Designing a minibinder for a putative aliphatic sulfonates-binding protein

A loop tryptophan, flanked by alanine-rich helices, marks the binding site on this putative aliphatic sulfonates-binding protein from Komagataeibacter. All structures and outcomes here are computed predictions of binding, not measurements.

Target sequence: MKRYSRRTILAGLGMALSSPVWAARGAHAAQDTTIRIGYQQYGTLVVLRHSGLLERALAPAGIRVRWSEFIAGPQLLQALAADAIDIGETGNAPPVMAQAAWPDGLAYIGCSAPAPHGEGVLVPASSPIQAAADLKGRRIALNRGSNVHYLLLALLQRAGIAWTDIHPVYLPPAAGRAAFETGQVDAWAIWDPYLSAALMDTQARLLVDAQGVTTNRQFLIASRPFADRNPGNVFTLLAQARQDCVQWAADHADTLTTDIAASTGLSRPVITRALAQLALRPAPLDQAVVTEQQEIAATLFHARLIPGVPDIRAIVRGA

Starting binder, 64 residues: MSKERLQAAARVILVFNDGGPDDVDPNKPLTEEQIEEVVKNSVLPLIEDYPDVAEALKEVLRAL

In silico complex, binder last:
């Protein structure tokens, strides 16, 4: 390539040459950027994913979204810490656990309105267990470090029962359901859609939910390195897409229910119930929310699940 | 993956799992042996269970 007429293609440098736009490409910030988002089978982000609203909002900036499904918040946050995703949605306890282990590595970027009916403790319909106080000495299935771990801790504390007075059986949701249905545990602490599935499809009854105990908000968490870059102003576009998703879900309730039923393998009536208990509407990350999360942190520390009490406010993005 | 990020990932994995290296001091960095134990025991199942993030998770194993 000794002459200018060789079209100025720098094939040996791996640069995208060939046209006068290669210099302009270097000036654009969002060249084939992909943001990696973790979601669960149930929550606000799975609804947003089905809507396509975020992808449409990001397309003008050339930003793509890769969605990855996780079984629970703990697994999602392990993947986030391992740099496998950039953003994820979890219940309320997992971010507190992760912050305690990685104090400067996470950021709260959003949350939902309260949804206290979306988690609870199930017992068999024939069970003699009638109140949280009756859980003493019982085998209780739960996903370790999840929102229902905190719910169960809070319920036992109110009933004057020490954690050491129960027999926790740490199981992910599918295995927890199997253990519950076969009588291998006496109770099961779980969230939707598994909560609704068990209530509708098995001989289960709801002992108690989170009403009056905890808000059971969903939280959007980013890794701090990703949050500091904020490529393409993604957090502003995500916040707008989440807000727009409220009306979208109302307008597309039947299609949304069909799609989630297909992706979960659960019946439409189960998904209808679970969606009715979902708080899709965003809420501000205000002092009330910080206080709620700080109480969770104190409870987890007292229970010896974390080695210190993280400062929730320190990692809330206040824009 | 930097050594600092690998340390952080291992600590987050450890806080969520009830099995792990004995005698972990929460006020000290995990040793290389502790990190290897935590990562191998927890990241390999994540790779199998979450194939759409498997390549990113394999980078964690390569950082050992």
């Amino acid at each position: 390539m000794k002459r200018y007429s060789r079209r100025t293609i720098l094939a040996g440098l791996g640069m995208a040459l060939s046209s006068p736009v290669w210099a302009a490409r270097g000036a654009h910030a969002a060249q084939d950027t992909t943001i990696r988002i973790g979601y669960q089978q149930y929550g606000t982000l799975v609804v947003l994913r089905h809507s396509g609203l975020l992808e449409r909002a990001l397309a003008p900036a050339g930003i793509r979204v890769r969605w990855s499904e996780f079984i629970a918040g703990p697994q999602l946050l392990q993947a986030l810490a391992a740099d496998a995703i950039d953003i994820g949605e979890t219940g309320n306890a997992p971010p507190v656990m992760a912050q305690a282990a990685w104090p400067d590595g996470l950021a709260y970027i959003g949350c939902s309105a309260p949804a206290p009916h979306g988690e609870g403790v199930l017992v068999p319909a024939s069970s003699p267990i009638q109140a949280a106080a009756d859980l003493k000495g019982r085998r209780i299935a739960l996903n370790r470090g999840s929102n229902v771990h905190y719910l169960l801790l809070a319920l036992l504390q109110r009933a004057g029962i020490a954690w050491t007075d129960i027999h926790p059986v740490y199981l992910p949701p599918a295995a927890g359901r199997a253990a519950f249905e076969t009588g291998q545990v006496d109770a099961w602490a779980i969230w939707d859609p598994y909560l609704s599935a068990a209530l509708m499809d098995t001989q289960a009854r709801l002992l108690v939910d989170a009403q009056g105990v905890t808000t059971n908000r969903q939280f959007l968490i980013a890794s701090r390195p990703f949050a500091d870059r904020n490529p393409g102003n993604v957090f502003t576009l995500l916040a707008q897409a989440r807000q727009d998703c409220v009306q979208w879900a109302a307008d597309h309730a039947d299609t949304l229910t069909t799609d989630i039923a297909a992706s979960t393998g659960l019946s439409r009536p189960v998904i209808t119930r679970a969606l009715a208990q979902l708080a899709l509407r965003p809420a501000p990350l205000d002092q009330a929310v910080v206080t709620e999360q700080q109480e969770i942190a104190a409870t987890l520390f007292h229970a010896r699940l974390i080695p210190g009490v993280p400062d929730i406010r320190a990692i809330v993005r206040g824009a | 993956m930097s050594k600092e990020r690998l340390q952080a990932a291992a600590r987050v994995i450890l806080v969520f799992n009830d099995g792990g290296p004995d005698d972990v001091d929460p006020n000290k960095p995990l040793t290389e042996e502790q990190i290897e134990e935590v990562v191998k025991n927890s990241v390999l199942p994540l790779i199998e269970d979450y194939p759409d993030v498997a390549e990113a998770l394999k980078e964690v194993l390569r950082a050992l």

The binder's first helix lies along target Trp102, Ala81 and Gln78 and sets Phe16 in a largely nonpolar pocket. Its third helix and the preceding loop cover the area around target Phe70. Each trial modifies the incumbent, the best design so far, and is compared with it.

1. Y50E leaves the ranking about level. In the loop before the third helix, glutamate keeps tyrosine's contact with target Phe70 and its hydrogen bond to the Ile71 backbone, but loses Gln75. The aromatic ring appears dispensable, though the starting design remains the incumbent.

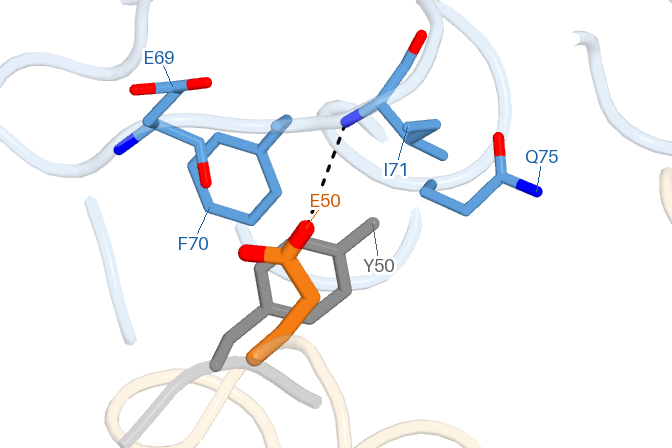
Y50E, with the old side chain gray, the new one orange, and target Glu69, Phe70, Ile71 and Gln75 blue. In every panel, a dashed line is a polar contact in that particular model; only those that persist from model to model count as bonds in the text.

2. L46Y ranks worse and is dropped. The second-helix leucine only grazes target Gln75 and Gln78, whereas tyrosine rests against Gln75 and Pro172 in a shifted pose. Binder Asn17 loses its hydrogen bond to Gln78, and binder Tyr50 leaves Phe70 and Gln75, suggesting that the ring fits at its neighbors' expense.

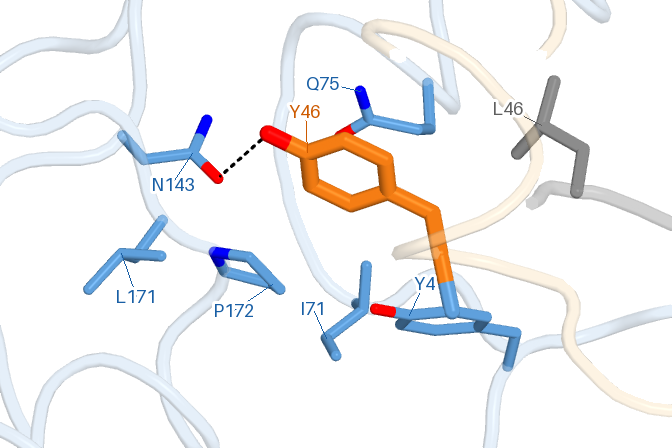
L46Y near target Gln75 and Pro172, with the old binder overlaid on the new pose.

3. A9Y, N17Y, D18M and D52W together give a far poorer predicted binder, which is discarded. Tyr9 reaches more of the target, but position 17 loses its hydrogen bond to target Gln78, Met18 only brushes Arg144, and Trp52 gives up Ser68 without finding a stable partner. The pose shifts, and no single change can be blamed.

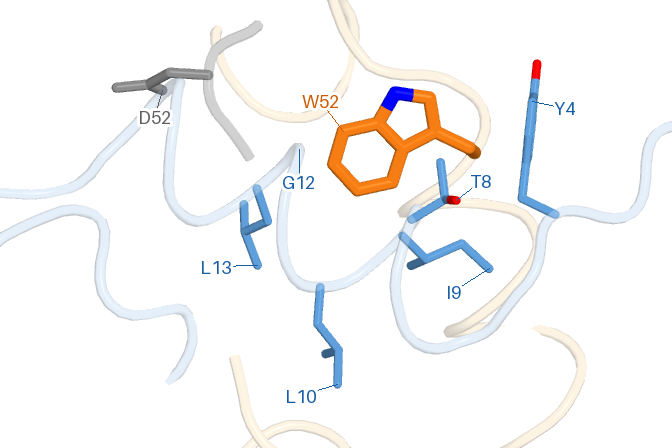
D52W with target Tyr4, Thr8, Ile9 and Leu10, the old binder overlaid on the new pose.

4. F16L is expected to leave affinity much the same. Leucine still meets target Pro74, Leu77, Gln78 and Met97, while contacts with Pro94, Ala98 and Gly145 and a backbone hydrogen bond to Arg144 disappear. A smaller hydrophobic group seems sufficient for this pocket. The incumbent keeps Phe16.

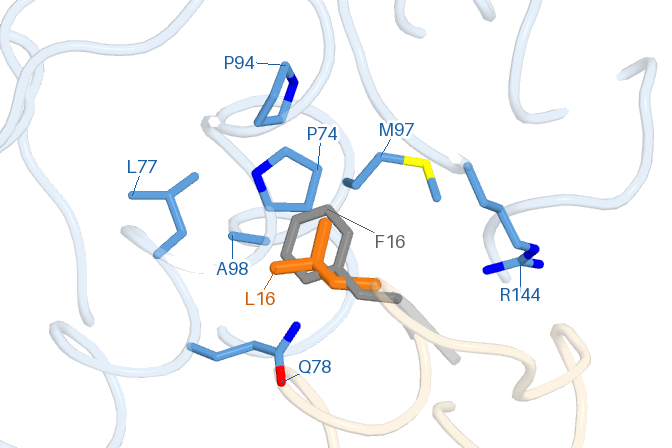
F16L among target Pro74, Leu77, Gln78, Pro94 and Met97.

5. With A8L, the design ranks worse, so alanine stays. Both side chains lie against target Trp102 from the first helix, and the contacts alone do not explain the loss. There may be little room beside the indole ring.

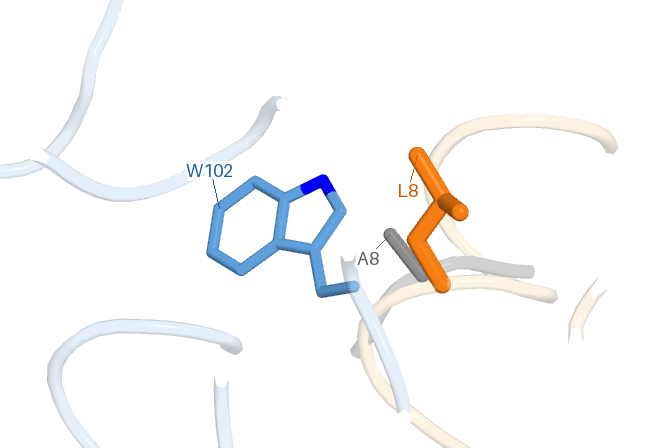
A8L beside target Trp102.

6. Combining R5K, V12Y, F16E and P26I ranks far worse, and none is kept. The binder can no longer be placed reliably. Previously, Arg5 and Val12 met target Ala81 and Trp102, Phe16 filled the pocket, and Pro26 touched target Pro307. Burying a charge at 16 or crowding position 12 could be costly, but neither is tested alone.

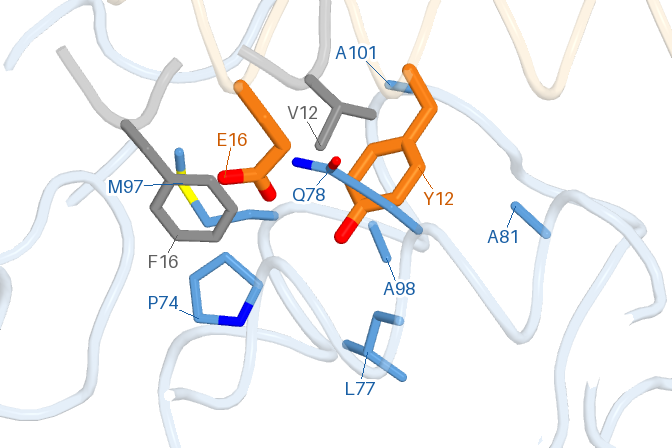
V12Y and F16E with target Pro74, Leu77, Gln78, Ala81 and Met97.

7. A8G is a better predicted binder and becomes the incumbent. Without alanine's methyl group, position 8 hardly meets target Trp102. Binder Val12 gains target Ala98, while binder Arg5 trades its hold on Leu80, Ala81 and Asp83 for Pro225. Taken with A8L, this suggests that less bulk here lets the helix settle more favorably.

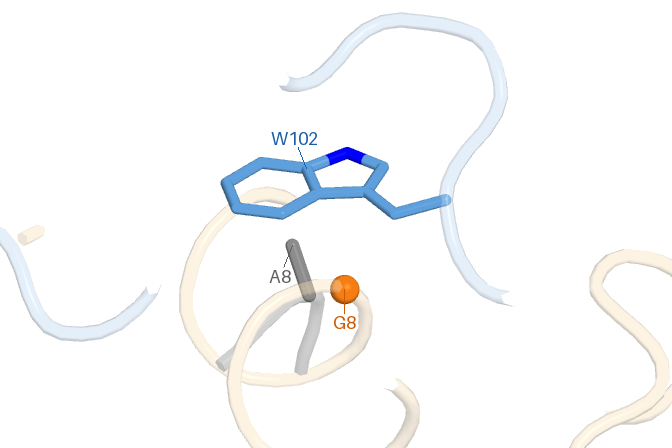
A8G beside target Trp102.

8. A9L is expected to enhance affinity and is carried forward alongside Gly8. Alanine touched only target Ala81; leucine also covers Ala82, plausibly burying more nonpolar surface. Binder Arg5 regains target Asp83 and its hydrogen bonds to the Leu80 and Ala81 backbone, which may add to the gain.

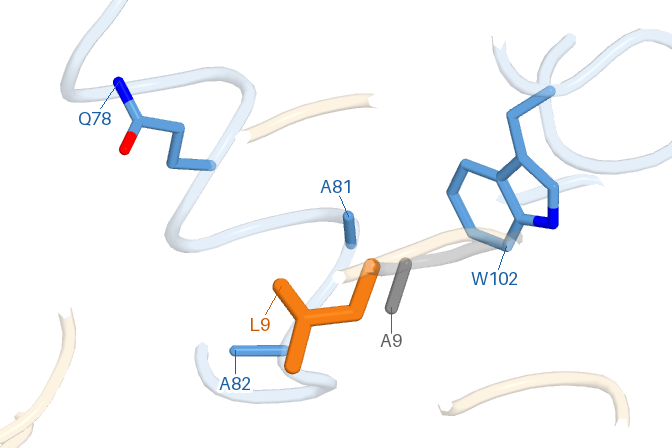
A9L with target Gln78, Ala81, Ala82 and Trp102.

9. D52K makes a poorer predicted binder and is set aside. The third-helix aspartate skims target Trp67, Ser68 and Glu69, whereas lysine brings a positive charge close to target Arg66. Repulsion in this pose may contribute, as may the loss of binder Ser42's hydrogen bond to target Gln78.

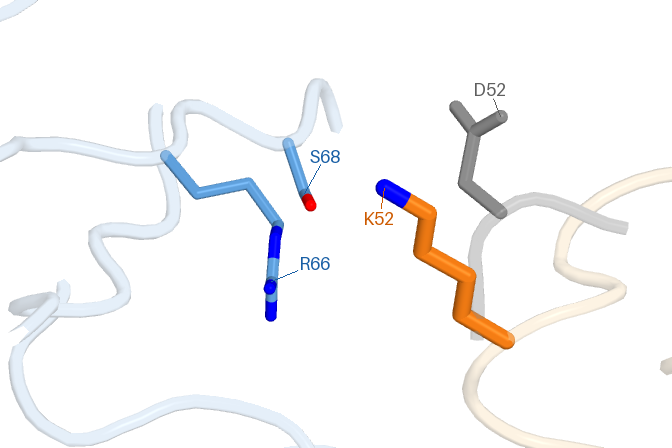
D52K near target Arg66 and Ser68, with the old binder overlaid on the new pose.

10. L46Y, now alongside Gly8 and Leu9, again ranks worse, and the incumbent stands. Leucine has no lasting target contact here, while tyrosine hydrogen-bonds to Gln78. However, binder Ser42 loses its own bond to that glutamine and binder Val60 leaves target Ala82, so the exchange may cost more than it gains.

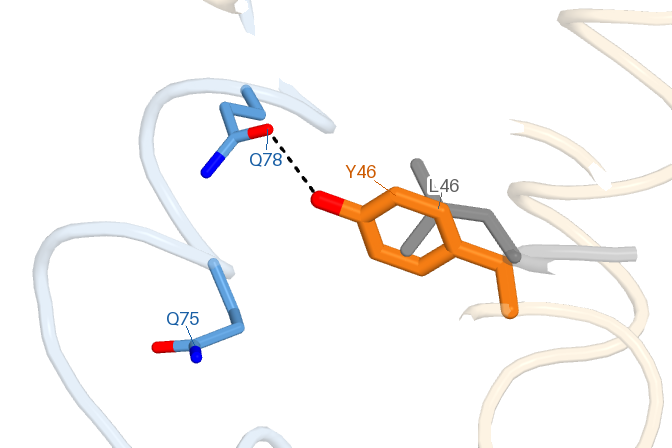
L46Y near target Gln75 and Gln78, with the old binder overlaid on the new pose.

11. R11M makes no clear difference to the ranking and is not adopted. Methionine preserves the first helix's contact with target Ala101 but lacks arginine's hydrogen bond to that residue's backbone. The bond apparently adds little.

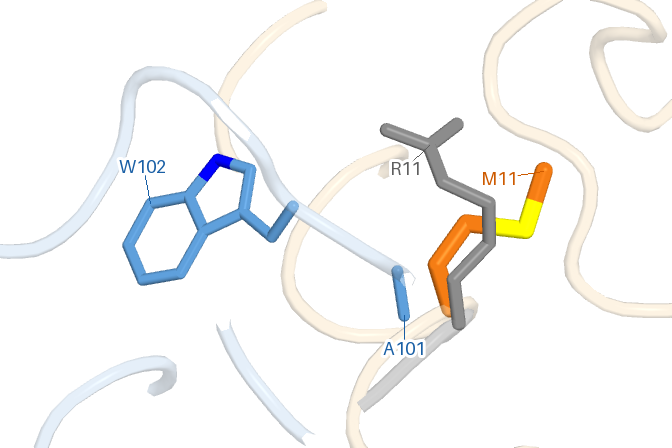
R11M beside target Ala101 and Trp102.

12. Predicted affinity is essentially unchanged by D18N, so Asp18 stays. Either side chain, in the loop after the first helix, only brushes target Arg144, suggesting that the negative charge matters little. Binder Asn17 loses its backbone hydrogen bond to Arg144 without evident cost.

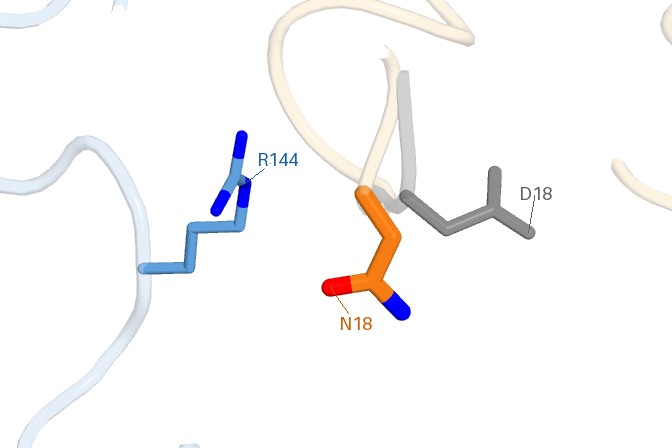
D18N beside target Arg144.

13. P45K, L46Y, Y50E and D52K together rank better, and all four enter the incumbent. Position 45 has no consistent target contact before or after. Tyr46 adds packing against target Gln75 and Gln78 and hydrogen-bonds to the latter, replacing binder Ser42. Glu50 leaves target Glu69, keeps Phe70, and gains Gln75 and Ile71, bonding to the Ile71 backbone. Lys52 rests on target Ser68. Earlier, L46Y and D52K each ranked worse alone and Y50E was neutral, so the changes may depend on one another; P45K has no separate test.

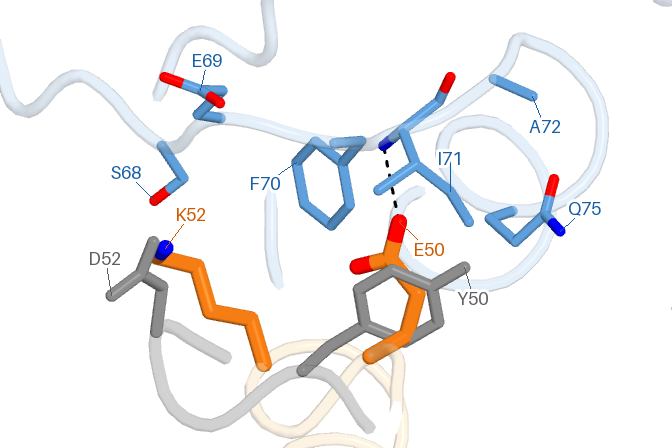
Y50E and D52K near target Ser68, Phe70, Ile71 and Gln75, with the old binder overlaid on the new pose.

14. P21W is expected to reduce affinity sharply and is rejected. The loop proline sits against target Arg304 and Pro307, whereas the tryptophan variant has no dependable bound arrangement. The large ring may not fit, or the loop may need proline's rigidity.

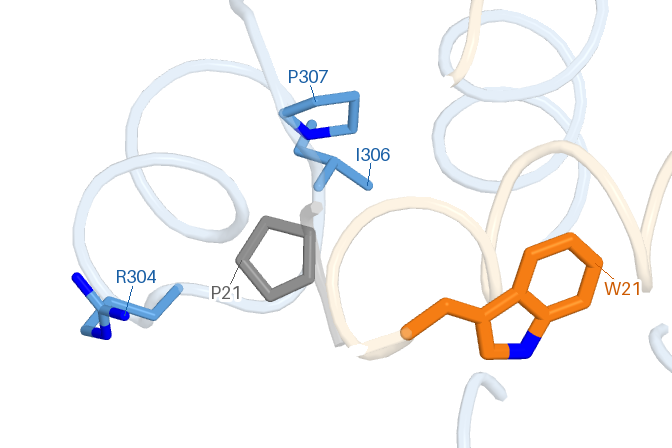
P21W near target Arg304, Ile306 and Pro307, with the variant overlaid on the earlier design's pose.

15. R5F, N17G, P21I and D49S yield a poorer predicted binder, leaving the incumbent in place. Phe5 still touches target Asp83 and Trp102 but cannot form arginine's salt bridge or its hydrogen bonds to the target backbone. Gly17 loses the bonds to target Gln78 and Arg144, Ile21 leaves Arg304 and Pro307, and Ser49 loses a faint contact with Ile71. Binder Asp18 and Ser42 gain bonds to Gln78, apparently without making up for losses that cannot be apportioned.

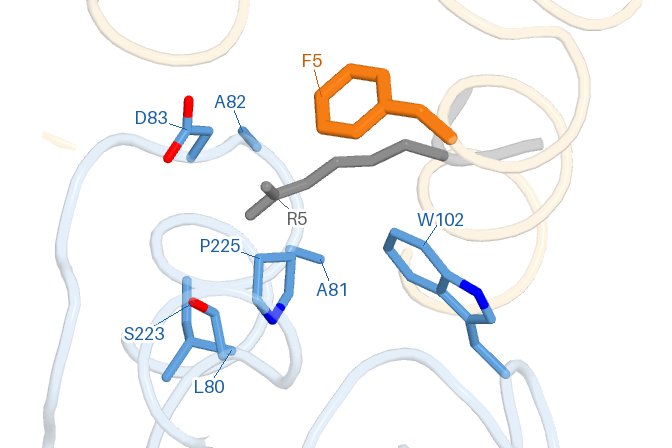
R5F among target Leu80, Ala81, Ala82, Asp83 and Trp102.

The best design overall comes from trial 13 and carries A8G, A9L, P45K, L46Y, Y50E and D52K. It ranks far better than the start, and its interface is predicted with confidence.

Final binder: MSKERLQGLARVILVFNDGGPDDVDPNKPLTEEQIEEVVKNSVLKYIEDEPKVAEALKEVLRAL

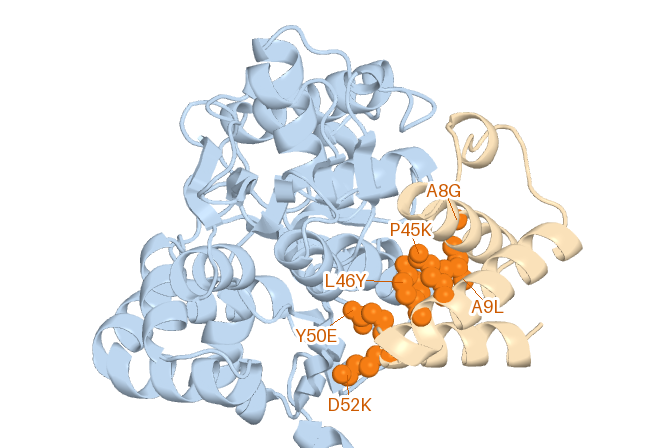
The final complex, with the target pale blue, the binder pale orange, and side chains that differ from the start as orange spheres.

The predictions favor an interface built on the binder's first helix, with glycine at 8 beside target Trp102 and leucine at 9 over Ala81 and Ala82. Val12 and Val15 supply compact nonpolar contacts, and the pocket accepts either phenylalanine or leucine at 16. The best design also retains Arg5 against target Asp83 and the nearby backbone, and Asn17 against Gln78, although neither is changed alone. Binder positions 11 and 18 tolerate methionine and asparagine, respectively.

Elsewhere, the predictions favor proline at 21 against target Arg304 and Pro307. They favor Lys45, Tyr46, Glu50 and Lys52 as a set, with the last three engaging the target between Ser68 and Gln78. They argue against bulk at 8, tryptophan at 21, and L46Y or D52K in isolation. A charge at 16 and a large ring at 12 also look risky, though that evidence comes only from a combined change.